The binder covered a patch of an archaeal Roadblock/LAMTOR2 domain-containing protein where a largely hydrophobic helix face lies beside two strands and the polar loop that joins them.

Target sequence: MEATCMPRKKKTVQNLAAVTEPLTVETSTNDLRARLDEIKAYDSVIGYILRNSTSAAIDLKDPTKIIDYAILSSSALDASQKMSELFNLGDVKDIIVEGKDVKVLSLTVDENKISVFMEKNADCGKILKKLRVA

Starting binder, a nanobody: QVQLVESGGGLVQAGDSLRLSCAASGRTGLILELGWFRQAPGKERERVASIVNIGGGTDYADSVKGRFTISRDNAKRTLYLQMNTLKPEDTAVYYCAARDFDLNDYWGQGTQVTVSS

This is the structural model for those sequences.
Amino acid sequence: MEATCMPRKKKTVQNLAAVTEPLTVETSTNDLRARLDEIKAYDSVIGYILRNSTSAAIDLKDPTKIIDYAILSSSALDASQKMSELFNLGDVKDIIVEGKDVKVLSLTVDENKISVFMEKNADCGKILKKLRVA
Amino acid sequence: QVQLVESGGGLVQAGDSLRLSCAASGRTGLILELGWFRQAPGKERERVASIVNIGGGTDYADSVKGRFTISRDNAKRTLYLQMNTLKPEDTAVYYCAARDFDLNDYWGQGTQVTVSS
Repeated sequence: MEATCMPRKKKTVQNLAAVTEPLTVETSTNDLRARLDEIKAYDSVIGYILRNSTSAAIDLKDPTKIIDYAILSSSALDASQKMSELFNLGDVKDIIVEGKDVKVLSLTVDENKISVFMEKNADCGKILKKLRVA
Repeated sequence: QVQLVESGGGLVQAGDSLRLSCAASGRTGLILELGWFRQAPGKERERVASIVNIGGGTDYADSVKGRFTISRDNAKRTLYLQMNTLKPEDTAVYYCAARDFDLNDYWGQGTQVTVSS
């Protein structure tokens, strides 16, 4: 199939009622969601995506960026898996991608795929420590 | 795995309205974006309208702005395309499509819309 299913995202007007609402997440992961909500309160954090095999939650301040950030999150996770396969690295613990305005930290905790979006100068170590506390 | 089934196509006259429906089943909680595409004979498939599953942001092809409206009913897991003021150039097979968070694409089998002059 030559064309993609969905167009590249263009700026669009959003429904006001749904702008800040995350997707429903069915979880035994209430503790992980709570940690992400604490992390979101950090000044440098823009938002997060949390997903597992059945559901996803997104909490981003700018809803016009949802598609772009979802693509960034999925691409980072896919790249880390491909690099692990190519170089026989085993399970990749996390991946950090830094662009001109935004940094994304992506990792898997149990069966949950997480991406945290932040300003470039944010402290990824602090965020990782918060997410990996057992 | 997401399954999509379109309905509501048919033969109508120019100026008429038609509403397409798309029933979604399977792992619909992981859908990132939904949309309608169409393909006329001898032409490439083109995007008609799309909607972001969270937030409800919409986007439309220039050729259908003001005439078509995309919407969804999450309780029914159904995507709609309201097509008003139909023109012969709207004649095509219309496909429902979904993209999940892993960027996998899912397609329905399509429904024919024919607009006679």

All structures and binding outcomes here are predictions drawn from modelled interfaces, not measurements. Residues are numbered sequentially along each chain, without an antibody scheme. Each design was made from the baseline, the best design up to that point.

The first mutation, I54F, replaced a CDR2 isoleucine that rested against target Ile58. The design was a better predicted binder and became the baseline. Phe54 kept Ile58 and also reached target Leu16 and Ala56, while the binder shifted and lost contacts with target Cys5, Met6 and Pro7. The broader ring probably covered the hydrophobic strand surface more fully.

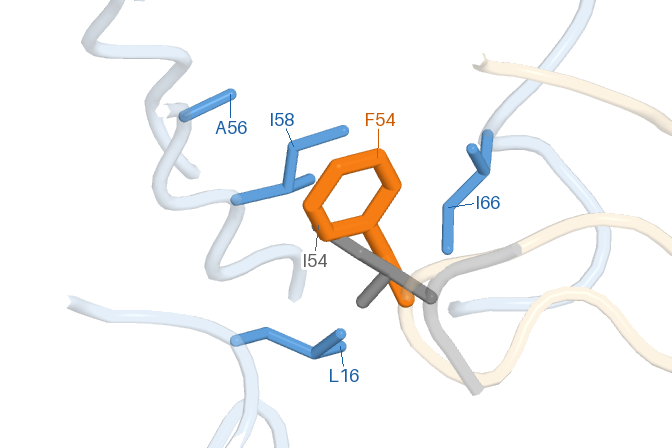
I54F beside target Leu16, Ala56, Ile58 and Ile66, with the old side chain gray, the new one orange and target residues blue. Throughout, dashed lines are the polar contacts of just the one model drawn; the text follows the consensus of the predictions, so the two can differ.

In CDR3, F101L changed a phenylalanine that touched target Arg51, Ala56, Ile58 and Ala70 and made a backbone hydrogen bond to Ser74. The mutation was predicted to be beneficial and was carried forward with I54F. Leu101 packed only against Arg51, and in the adjusted pose binder Leu103 lay against target Ser74. A smaller side chain may have let the loop seat better despite touching less.

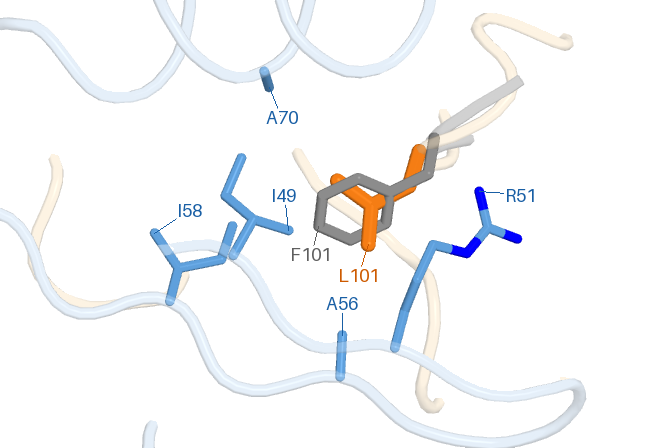
F101L among target Ile49, Arg51, Ala56, Ile58 and Ala70.

The next design combined L34M, at a CDR1 position with no stable target contact, and L101W, at the leucine beside target Arg51. It ranked far lower. Met34 made no lasting contact either, while Trp101 touched target Ile49, Arg51, Ala56 and Ala70 and formed a backbone hydrogen bond to Ser74. Excess bulk at 101 would fit the previous result, although Met34 could also have disturbed the nanobody core.

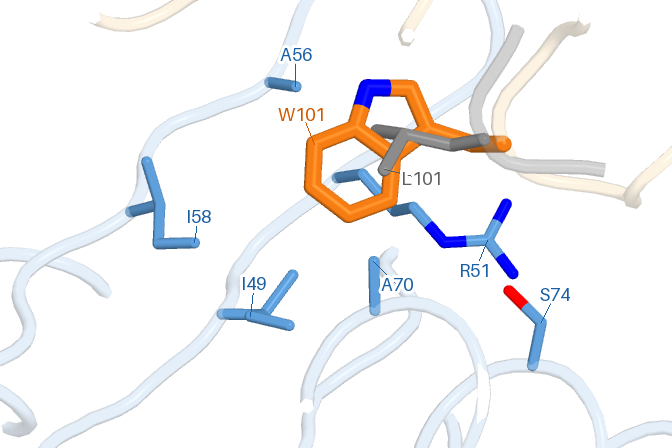
L101W with target Ile49, Arg51, Ala56, Ile58, Ala70 and Ser74.

F54N put a small amide in place of the ring that now lay on target Ala56 and Ile58. This design was predicted to bind more weakly. Asn54 retained only Ile58, and a backbone hydrogen bond gained between binder Leu101 and target Ser74 did not compensate. A polar group was probably a poor match for this nonpolar patch.

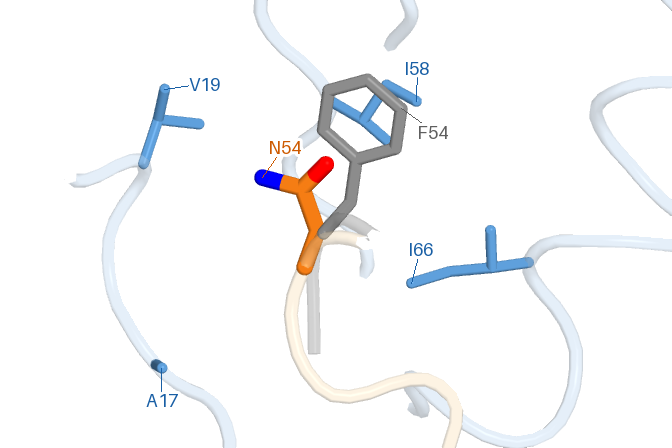
F54N near target Ala17, Val19, Ile58 and Ile66.

L30Y and N53T were made together. Leu30 in CDR1 had lain along target Ser53, Thr54 and Ser55, whereas Asn53 in CDR2 only grazed target Glu2 and Ile66. The pair was computed to be strongly unfavorable. The binder could not be placed reliably, so no contacts were available to explain the loss or assign it to either mutation.

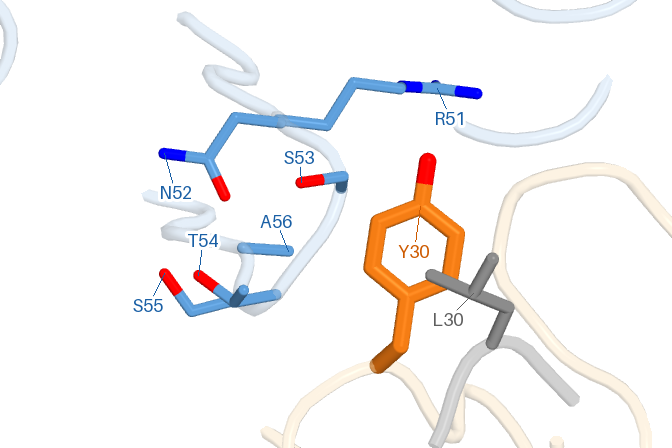
L30Y at the target segment from Arg51 to Ala56.

L103K introduced a charge where a CDR3 leucine met Ile71 and Ser74 on the target helix. It was predicted to be neutral, and the baseline kept leucine. Lys103 formed a salt bridge with target Asp78 instead, which suggested a roughly even trade of packing for charge pairing.

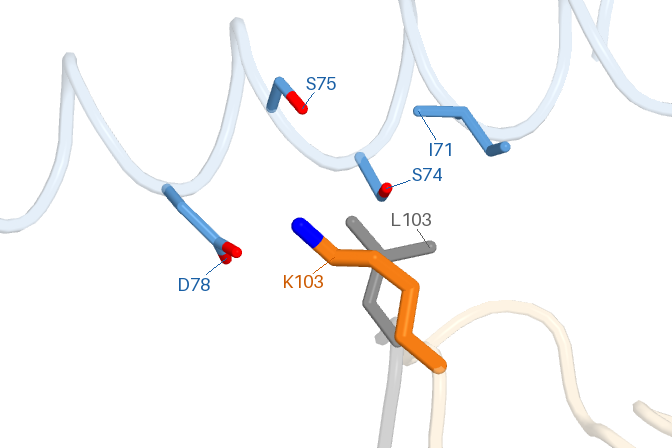
L103K beside target Ile71, Ser74, Ser75 and Asp78.

G29V added a branched side chain to a CDR1 glycine that lightly brushed target Met1, Thr54, Ser55 and Ala56. The result was a poorer predicted binder. The nanobody adopted a different pose, with Val29 only skimming target Val19. Glycine may have allowed a loop shape or close approach that valine could not.

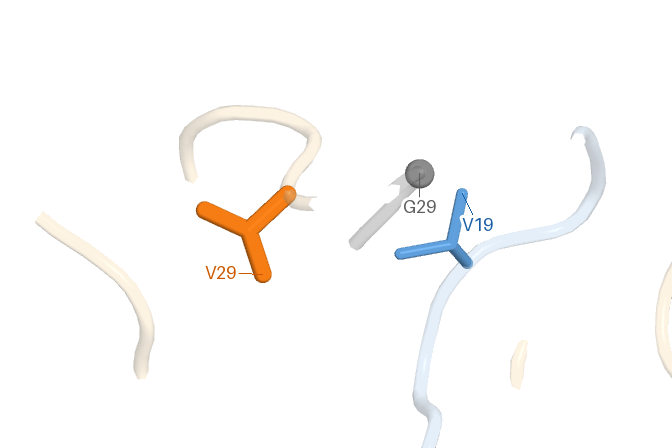
G29V near target Val19.

L32A shortened the CDR1 leucine that sat against Ile67 and Ala70 of the target helix. The mutation was predicted to be highly deleterious. Ala32 scarcely reached Ile67, and binder Leu30 lost target Thr54. New contacts from binder Leu101 to target Ile58 and binder Asp102 to target Lys113 did not rescue it, so hydrophobic bulk against the helix appeared important.

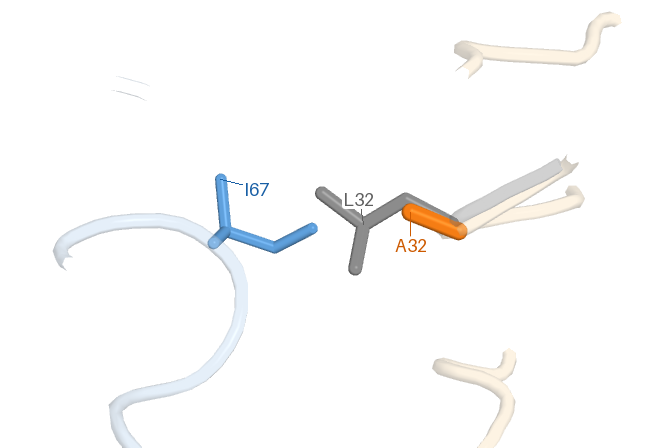
L32A next to target Ile67.

With T28F, an aromatic ring replaced a CDR1 threonine in marginal contact with target Met1 and Glu2. The design ranked lower. Phe28 found no consistent partner, and the binder docked differently. The local contacts did not explain why.

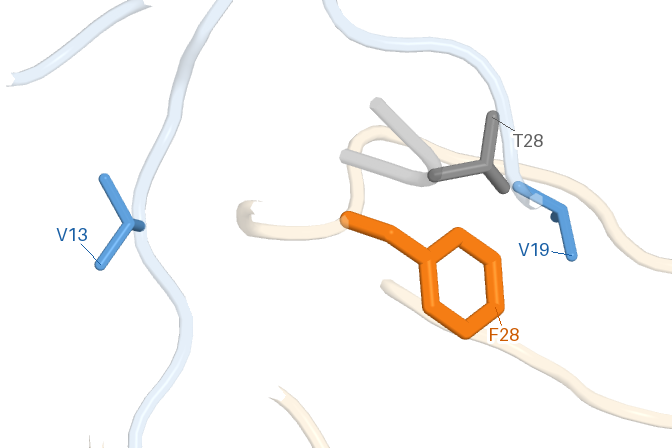
T28F with target Val13 and Val19.

Another design paired L30G, removing the side chain along target Ser53 to Ser55, with D102S, removing the CDR3 charge that formed a salt bridge with target Arg51. It was predicted to bind much more weakly. In a different pose, Gly30 had no stable contact and Ser102 made a hydrogen bond to Arg51. Lost loop packing and lost charge pairing were both plausible causes, but could not be separated.

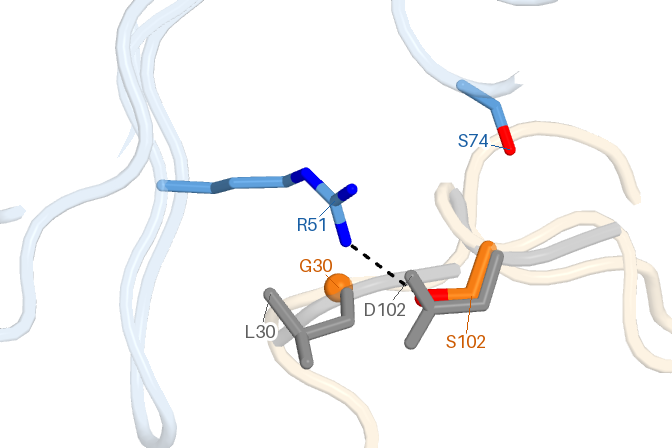
L30G and D102S with target Arg51 and Ser74.

F54P exchanged the CDR2 ring on target Ala56 and Ile58 for proline. This was a far poorer predicted binder. Pro54 touched only Ile58, and the nanobody took up another orientation. Beyond covering less surface, proline may have constrained the loop backbone, which would explain why it fared worse than asparagine.

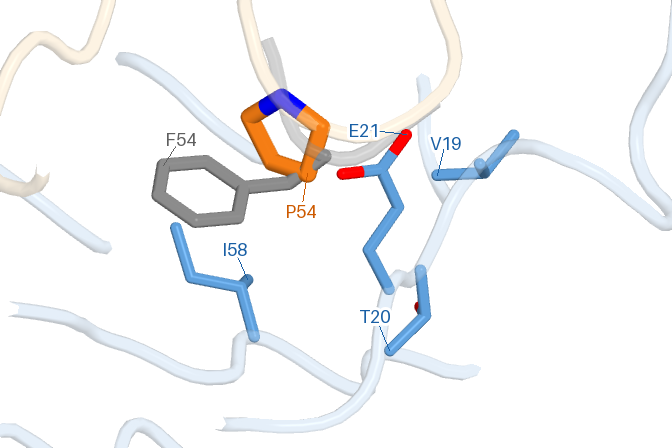
F54P near target Val19, Thr20, Glu21 and Ile58.

V52I enlarged a CDR2 valine lying on target Ile66 and Ile67, while L101F restored the original ring at the leucine against target Arg51. Together they ranked far below the baseline. Ile52 kept its partners and added target Arg8, and binder Phe54 picked up target Glu21. Phe101 recovered its starting contacts and added target Ile49. The earlier single mutation at 101 made the ring a likely contributor to the loss, but the share of Ile52 was unknown.

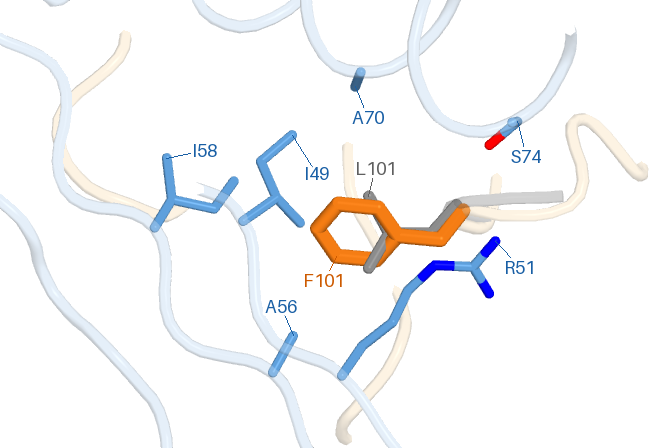
L101F among target Ile49, Arg51, Ala56, Ile58, Ala70 and Ser74.

L32I moved the branch point of the side chain touching target Ile67 and Ala70. It ranked about level with the baseline and was not kept. Ile32 held Ile67 but lost Ala70, and binder Leu30 lost target Ser53. Meanwhile binder Gly29 gained a hydrogen bond between its backbone and that of target Ala56, and binder Glu33 and Phe37 met target Met6. With hydrophobic bulk preserved, these changes apparently balanced out.

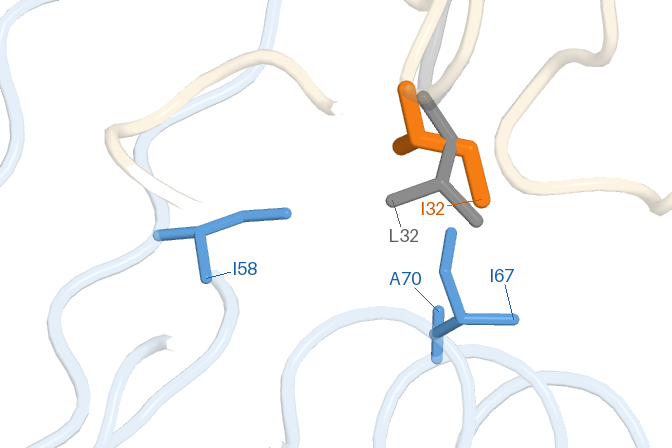
L32I beside target Ile58, Ile67 and Ala70.

I31W placed tryptophan at a CDR1 position that only just reached target Glu2. The mutation was computed to be unfavorable. The binder settled in a different pose, where Trp31 merely grazed target Glu21. The large ring may have disturbed the loop without finding a surface to cover.

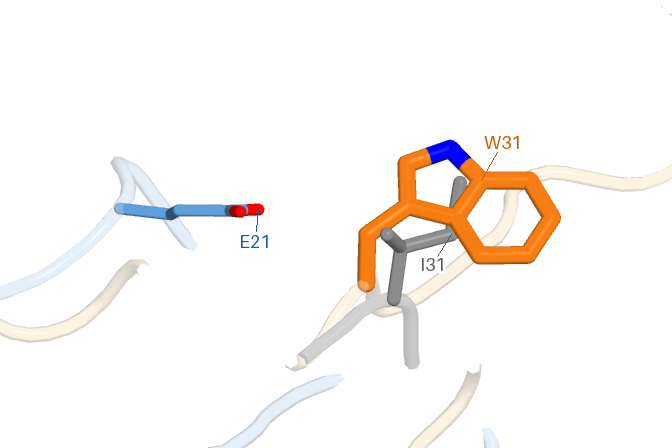
I31W near target Glu21.

G57P in CDR2 and N104R in CDR3 changed residues that both lacked a persistent target contact. The design was predicted to bind more tightly and became the baseline. With a shift in pose, Pro57 packed against Thr64 on the target helix, while Arg104 still had no regular partner. Added packing or a stiffer CDR2 could have helped, as could the altered charge, but neither mutation was tested alone.

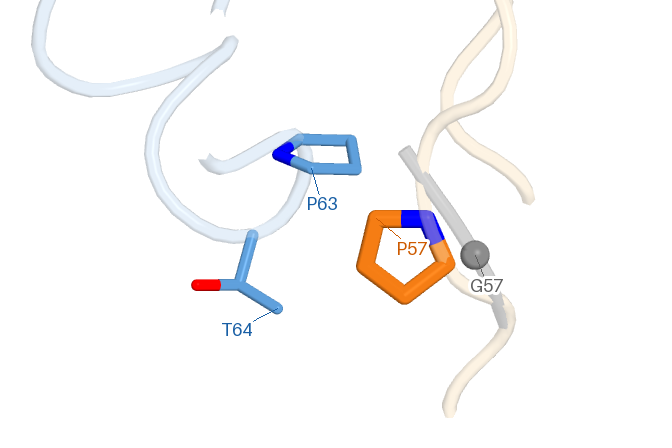
G57P beside target Pro63 and Thr64.

That design was the best overall. Carrying I54F, G57P, F101L and N104R, it ranked far higher than the starting nanobody and had a confidently predicted interface.

Final sequence: QVQLVESGGGLVQAGDSLRLSCAASGRTGLILELGWFRQAPGKERERVASIVNFGGPTDYADSVKGRFTISRDNAKRTLYLQMNTLKPEDTAVYYCAARDLDLRDYWGQGTQVTVSS

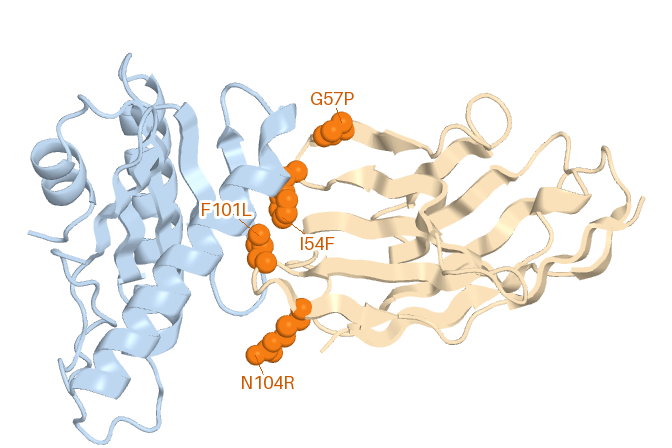
The whole final complex, with the target pale blue, the binder pale orange and the side chains changed by I54F, G57P, F101L and N104R as orange spheres.

The predictions favored medium-sized aliphatic side chains against the target helix. Binder position 32 did best with leucine or isoleucine on target Ile67, binder Val52 covered target Ile66 and Ile67, and binder Leu103 met target Ile71 and Ser74, although a lysine reaching Asp78 served about as well. On the strands, the preferred residues were phenylalanine at binder position 54, over target Ala56 and Ile58, and leucine at 101, against target Arg51.

The best model also kept the salt bridge from binder Asp102 to target Arg51. It held the target loop through binder Leu30 and a hydrogen bond from binder Arg27 to the backbone of target Ser53. These roles, like that of Val52, were not isolated by single mutations, and binder Pro57 and Arg104 were supported only as a pair.

The predictions disfavored alanine at binder position 32, asparagine or proline at 54, aromatic rings at 101, and the larger residues tried at 28, 29 and 31. Both designs that replaced Leu30 also ranked far lower, each with another mutation present. Overall, the models favored matching side-chain size to each site over simply adding contacts.